Designing a nanobody against Cmr5

The target is Cmr5, a CRISPR type III-B/RAMP module-associated protein from Pseudomonadota.

Target sequence: MTTQNLPTMDQERARFALARIEAISKKDAVIQAEVRRYINGLPALIHMNGLGQAMAFYRSKSKGDDKKETSHKLIYDILGLWLCGKDSKGRIFSSSNDLLAAITQSDMQHYMAAQNEAQAVLEWLKKFAVALLATEEAKHE

Starting nanobody, numbered sequentially along its chain: QVQLQESGGGLVQPGGSLRLSCAASGTTSFNQIYGWYRQAPGKERELVASIIDQDDMIYAESVEGRFTISRDNVKNTLYLQMNSLKPEDTAMYYCRDYKSKSWGQGTQVTVSS

Predicted complex (target, then binder):
């Protein structure tokens, strides 16, 4: 049986996404359900409004400590870690560790690369979120 | 209620091979994600390999090219073929059903050097 290998970059996205979603799966069930729901919608939000506006929206929803704000912050930080992190295999930005700051300082080439990379890693984040994270209808609270 | 039972561990010389099995019961979900993890003494449990769907697999860098994860959907059994074993592969190996978050009891792999 020939085993298909993921492309090297796509395997790195999958490893990263699995690790991040596994960490969230240990959190409160309400946070898990919110993160699952938000990740499912984020690719469309980026497609419709672009990465910059999508991340500004998430940043604006990340200011407090309630569970919805915590859930938005988790997703914002995950994408920040992937696109800006010093040791990230998906690093696009070196100007700032804060994603929105890096986006606003970027040229068009880096911005479009980051938008494409965000969509690519979100495909894996979405797949794992659906598989691993609790839903609102779960009995566990 | 999902139950997982690992088997196939043992003592093997460096360069040898083992095939681990994980029998899963209590679930028939076609789209479940399974994985193998390992824990060496004094270390945290770490990912070895995951199977995401019929065609997608994830491997830790340390085992890529040497280990192969597979699943028999008829038997509902997850496998880990381990070739070219090294002393650093010595650990307790666990399978996991990601949907139920269940773990097995583990099977010991010892690579003597």
């Amino acid at each position: 049986m020939t085993t298909q290998n993921l492309p090297t970059m796509d395997q790195e996205r999958a490893r990263f996404a699995l690790a991040r979603i596994e960490a969230i799966s240990k959190k409160d069930a309400v946070i898990q359900a919110e993160v699952r729901r938000y990740i499912n919608g984020l690719p469309a939000l980026i497609h419709m409004n672009g990465l910059g506006q999508a991340m500004a929206f998430y940043r604006s929803k990340s200011k407090g400590d309630d569970k919805k704000e915590t859930s938005h912050k988790l997703i914002y930080d995950i994408l920040g870690l992937w696109l800006c992190g010093k040791d990230s295999k998906g690093r696009i930005f070196s100007s700032s560790n804060d994603l929105l700051a890096a986006i606003t300082q970027s040229d068009m080439q880096h911005y479009m690369a980051a938008q494409n990379e965000a969509q690519a890693v979100l495909e894996w984040l979405k797949k794992f979120a659906v598989a691993l994270l609790a839903t609102e209808e779960a009995k566990h609270e | 209620q999902v139950q997982l039972q690992e088997s196939g561990g043992g003592l093997v010389q460096p360069g040898g091979s083992l095939r681990l099995s994980c029998a899963a019961s209590g679930t028939t979900s076609f789209n479940q994600i399974y994985g193998w993890y390992r824990q060496a003494p004094g270390k945290e449990r770490e990912l070895v390999a995951s199977i995401i769907d019929q065609d997608d697999m994830i491997y830790a860098e340390s085992v890529e090219g040497r280990f192969t994860i597979s699943r028999d959907n008829v038997k509902n059994t997850l496998y880990l073929q381990m070739n070219s074993l090294k002393p650093e592969d010595t650990a307790m190996y666990y399978c996991r059903d990601y949907k139920s978050k269940s773990w097995g009891q583990g099977t010991q792999v010892t690579v003597s050097s």

All structures and outcomes here come from computed predictions of the interface, not from measurements.

What happens when the nanobody takes S50->I, I52->W and D56->E, all in CDR2? The design is disfavored by the calculation. In the starting nanobody, S50 grazes target L18, I52 rests on target W124, K127 and F128, and D56 forms a salt bridge with that same lysine. Tryptophan may be too bulky here, but the variant has no reliable pose to check.

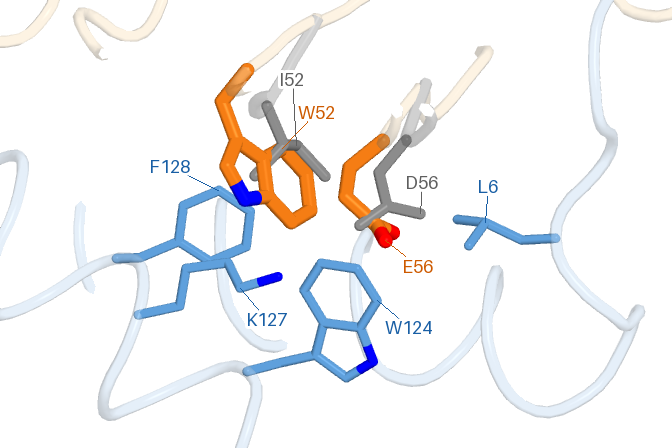
I52->W and D56->E overlaid on the earlier pose near target W124, K127 and F128, with old side chains gray, new ones orange and target residues blue. Each close-up shows one of several predicted models, with close polar atoms joined by dashes; the description keeps to bonds found in a majority of the models.

How about I52->F and I58->V in CDR2, with Y98->D in CDR3? Together they are expected to reduce affinity. Binder I58 lies against target A14, R15, L18 and F128, while Y98 covers target L18, E22 and L132. The new pose is uncertain, but valine offers less nonpolar surface, and aspartate could repel target E22.

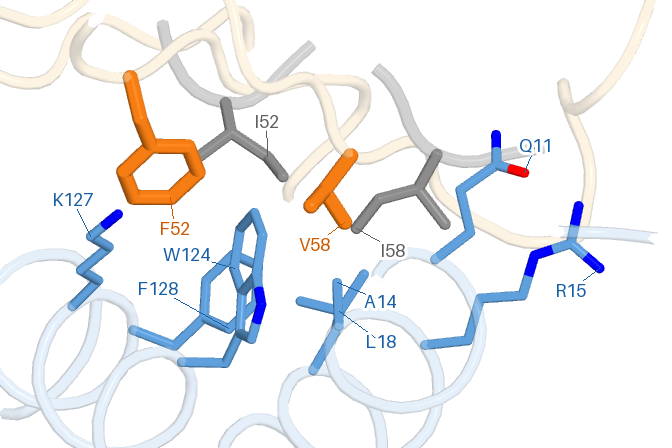
I58->V and I52->F beside target A14, R15, L18, W124 and F128.

What do I33->T in CDR1 and I58->L and Y59->R in CDR2 do? The calculation disfavors them and cannot place the nanobody confidently. Binder I33 sits on target F128 and A131, a greasy patch that may suit threonine less well. Binder Y59 makes a backbone hydrogen bond to target R15, so arginine could bring like charges together.

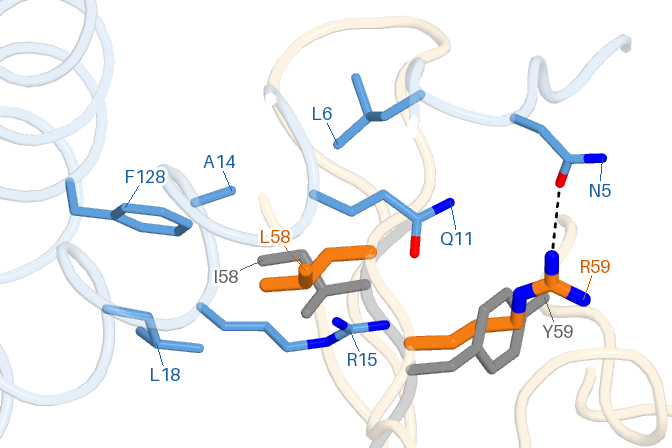
I58->L and Y59->R near target Q11, R15, L18 and F128.

How does the CDR2 pair I52->D and Y59->H fare? Predicted affinity falls, and no dependable pose emerges. Aspartate would press a charge against the rings of target W124 and F128, where shedding water is probably costly. Histidine could in principle keep the backbone bond to target R15, though its share in the loss is unknown.

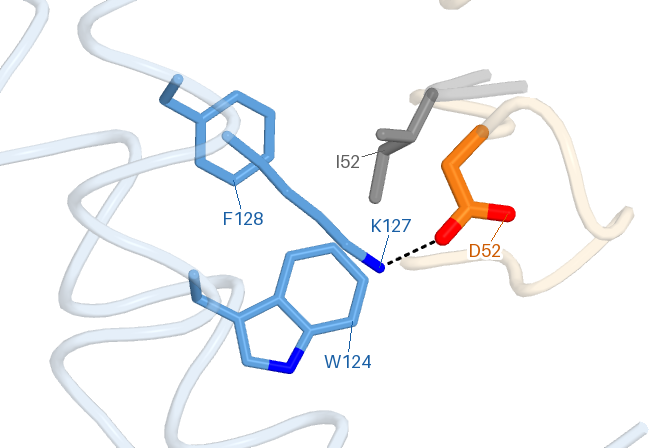
I52->D against target W124, K127 and F128.

What about D55->Q, D56->E and I58->P, again in CDR2? This design is disfavored, and its placement is unclear. Binder D55 has no consistent contact to lose, but lengthening D56 may disturb its salt bridge to target K127. Proline at binder position 58 removes a backbone hydrogen bond donor and could distort the segment facing target A14 and R15.

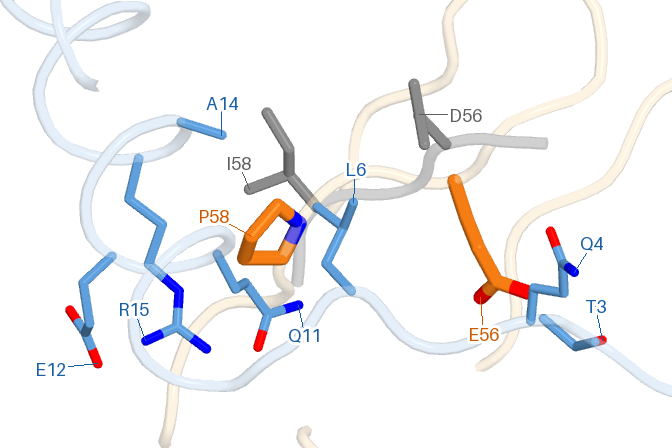
I58->P and D56->E overlaid on the earlier pose near target L6, Q11, A14 and R15.

Where do I52->L, Y59->H and Y98->E take the design? They are expected to reduce affinity, so the starting nanobody remains the current lead. With no trustworthy new pose, one plausible cause is that glutamate replaces a ring lying on target L18 and L132 with a negative charge beside target E22.

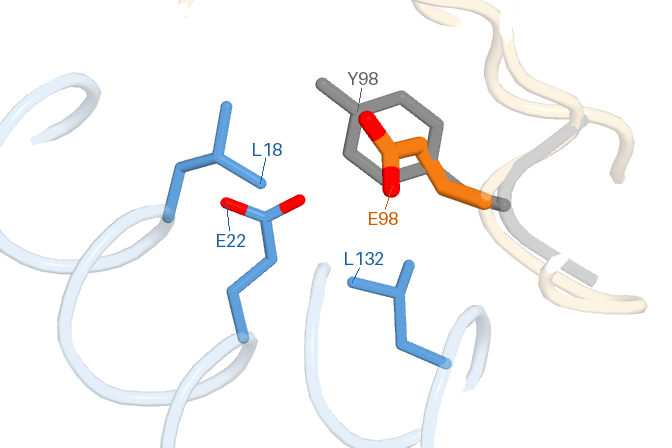
Y98->E overlaid on the earlier pose beside target L18, E22 and L132.

What comes of I33->Y and Y34->M in CDR1, with D55->G in CDR2? The calculation favors this design, and all three mutations pass into the current lead. Binder Y33 meets target F128 and A131 as isoleucine did, perhaps gaining from its broad ring. Binder position 34 stays out of steady contact, while G55 now brushes target T2, T3 and Q4. Meanwhile, binder I52 slips off target K127, and binder D56 off target W124. No one mutation can claim the gain.

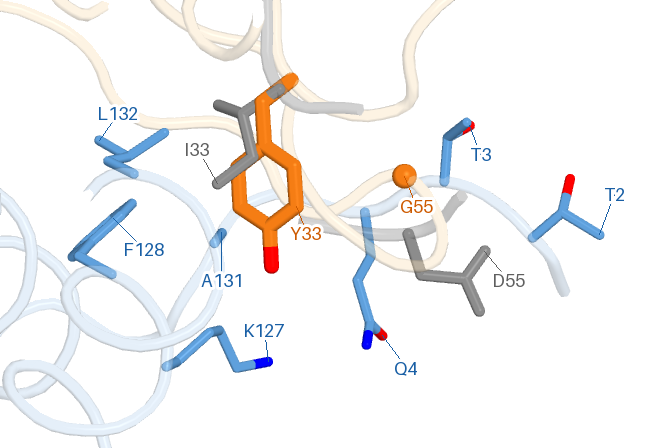
I33->Y and D55->G with target T2, T3, Q4, F128 and A131.

How does this lead respond to I52->T and I58->L? The pair is strongly disfavored, with no convincing pose. In the lead, both isoleucines touch target F128, with I52 also reaching target W124 and I58 target A14 and R15. Threonine is smaller and more polar, and leucine branches differently, so either could loosen a close nonpolar fit.

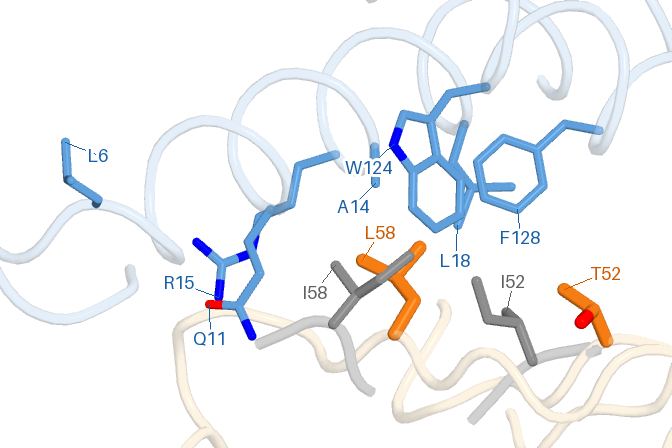
I58->L and I52->T among target A14, R15, W124 and F128.

What if CDR2 takes Q54->Y and G55->S? Affinity is expected to drop. Both original residues only skim target T2 and T3, and the variant cannot be placed reliably, so the contacts explain little. Glycine may allow a loop shape that serine resists.

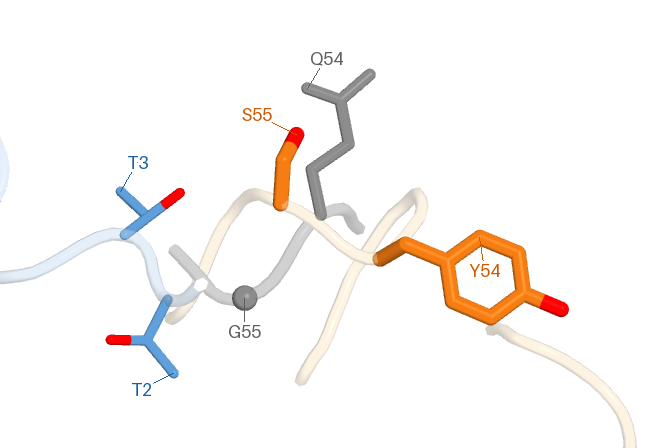
G55->S and Q54->Y near target T2 and T3.

What is the effect of D56->T in CDR2 with Y98->H in CDR3? Predicted affinity is essentially unchanged, and neither mutation is kept. Threonine rests on target L6 just as aspartate does in the lead. Histidine retains target L18 and L132 and trades packing against target E22 for a hydrogen bond, with no evident net benefit.

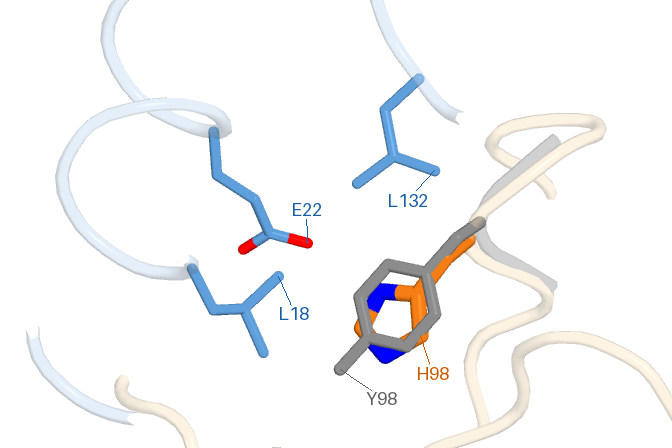
Y98->H beside target L18, E22 and L132.

And I52->Y with Y98->L? This combination is disfavored by the calculation. The new tyrosine keeps target F128 but loses W124, and the leucine holds target L18 while giving up E22 and L132. Thinner packing at both sites may account for the result.

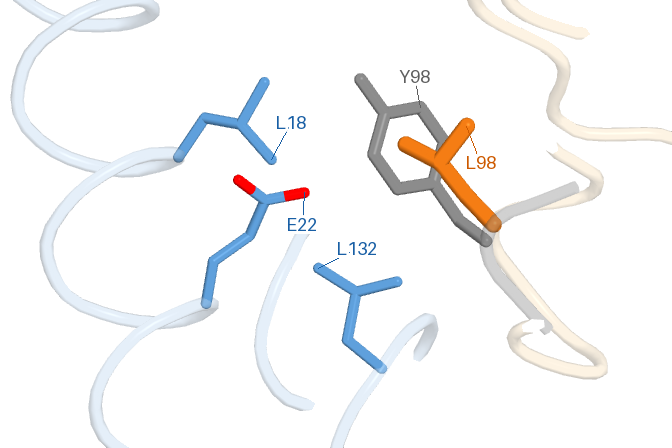
Y98->L with target L18, E22 and L132.

What happens when D56->T is paired with Y98->L? The design is expected to enhance affinity and becomes the current lead. Binder T56 stays on target L6, and L98 lies against target L18 and L132, leaving E22. Elsewhere, binder M57 gains target N5, and binder I52 loses target W124.

This design differs from the histidine version only at position 98, so leucine is preferred there alongside T56, plausibly because it matches the target's leucines. That also casts suspicion on I52->Y in the previous design, although position 56 differs too.

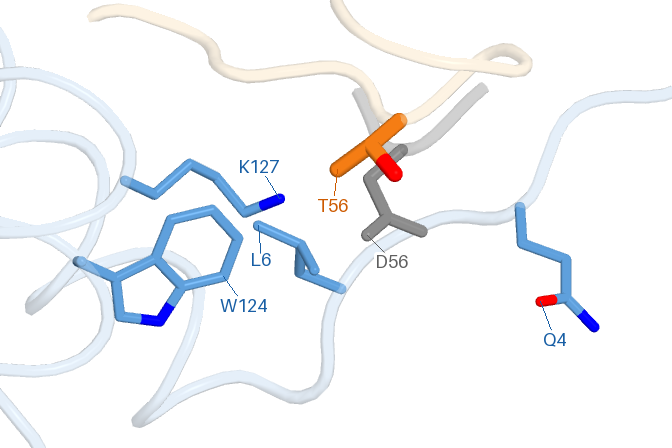
D56->T near target Q4, L6, W124 and K127.

How do M57->Y in CDR2 and K99->E in CDR3 perform? They are expected to reduce affinity sharply. Tyrosine preserves methionine's backbone hydrogen bond to target Q11 but loses its packing against target T3 and N5. Glutamate hardly reaches target A131, where lysine had rested.

The whole nanobody also shifts. Its Y33 moves from target F128 to K127, its T56 moves from target L6 to W124, and its I58 leaves target F128. A new salt bridge from binder E61 to target R15 apparently cannot make up for the lost packing.

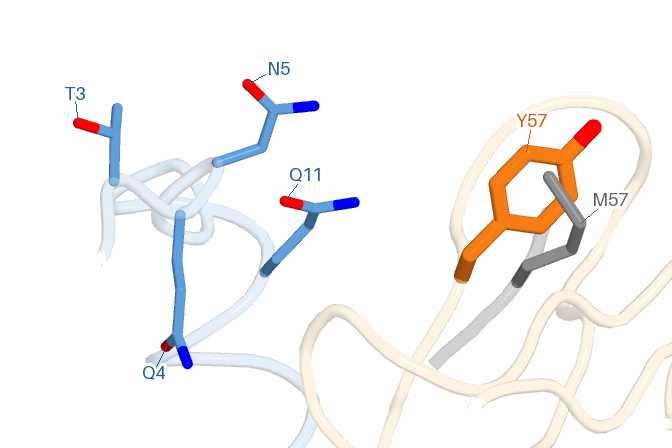
M57->Y beside target T3, Q4, N5 and Q11.

What about I58->D with L98->F? The calculation heavily disfavors them and settles on no clear pose. Aspartate might seem a partner for target R15, but it would also remove nonpolar contact with target A14 and F128. The rigid phenylalanine ring may additionally fit target L18 and L132 less well than leucine.

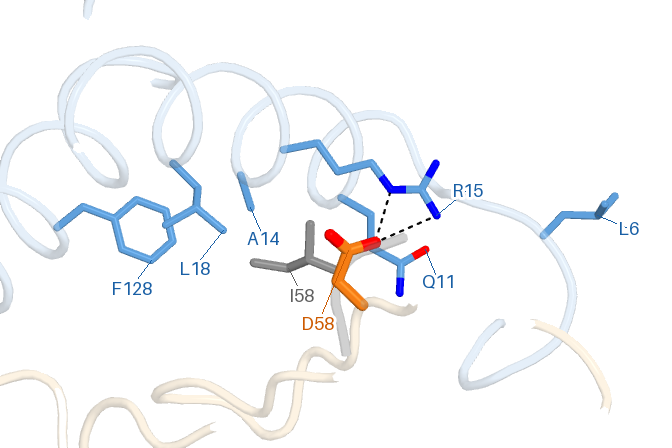
I58->D among target A14, R15, L18 and F128.

What follows from I52->V, T56->V and L98->A? A large loss of affinity is predicted, with the binding geometry unresolved. Valine at position 56 resembles the threonine on target L6 in size, but the other mutations shorten side chains. They could leave gaps over target F128, L18 and L132.

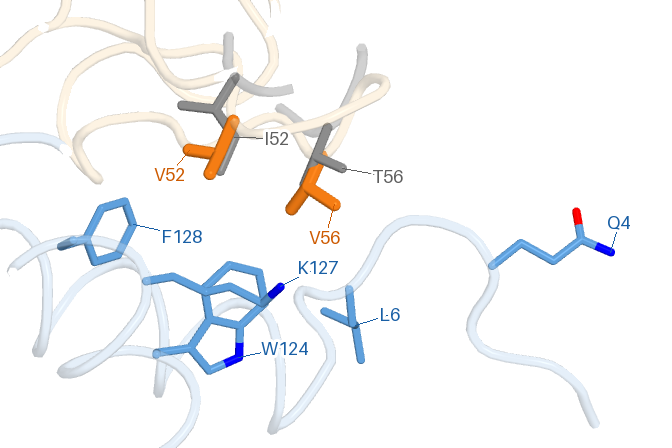
I52->V and T56->V near target L6, W124, K127 and F128.

How does T56->I fare with K101->Y in CDR3? The pair is strongly disfavored. In the lead, T56 contacts target L6, and K101 lightly touches target S25, Q32 and L132. Bulkier, less polar replacements might crowd these sites, but without a credible pose the cause stays open.

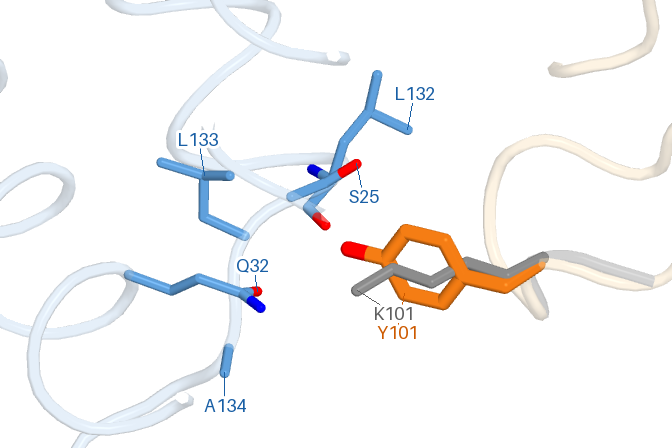
K101->Y overlaid on the earlier pose near target S25, Q32 and L132.

What does Q54->D in CDR2 do alone? It is favored by the calculation and joins the current lead. Glutamine grazed target T2, whereas aspartate grazes target K127, and binder I52 regains its packing against that lysine. The gain belongs to this mutation, and charge attraction is a reasonable explanation, though D54 itself forms no salt bridge.

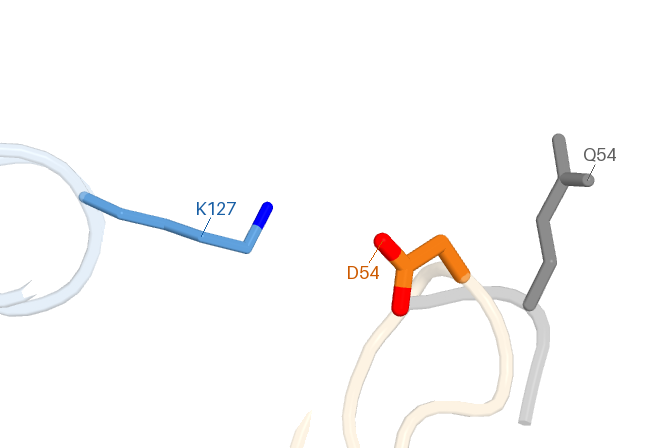
Q54->D beside target K127.

This is the best design overall, and the calculation favors it far above the start. It carries I33->Y, Y34->M, Q54->D, D55->G, D56->T and Y98->L, and its interface is confidently predicted.

Final sequence: QVQLQESGGGLVQPGGSLRLSCAASGTTSFNQYMGWYRQAPGKERELVASIIDDGTMIYAESVEGRFTISRDNVKNTLYLQMNSLKPEDTAMYYCRDLKSKSWGQGTQVTVSS

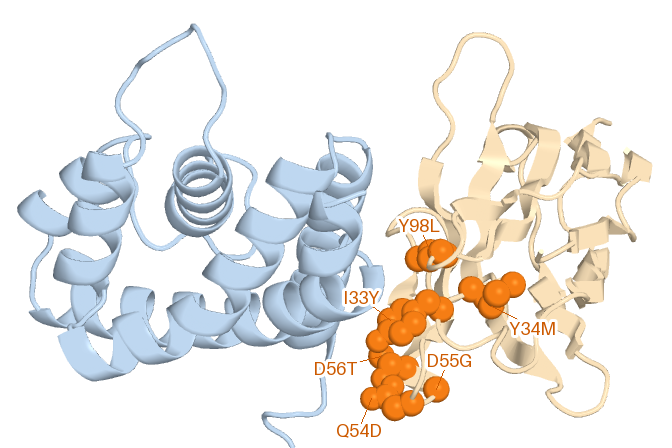
The final complex, with the target pale blue, the nanobody pale orange and side chains that differ from the start as orange spheres.

Against Cmr5, the predictions favor closely fitted nonpolar contact around target F128, supplied by binder Y33, I52 and I58, with binder L98 covering target L18 and L132. They also favor an acidic CDR2 near target K127, where binder D53 makes a salt bridge and D54 sits close by.

Polar contacts complete the modelled interface. Binder Y37 and R96 engage target E22, binder E64 and E61 pair with target R15 and K89 respectively, and binder K101 hydrogen bonds to the backbone of target S25. Binder M57 and Y59 make backbone hydrogen bonds to target Q11, with Y59 also bonding to target R15.

The predictions argue against replacing binder I52 or I58, even conservatively, against an acidic or tiny side chain at position 98, and against changes that draw the nanobody off target F128. Those warnings come from designs with several mutations at once, so they describe patterns rather than the isolated cost of each change.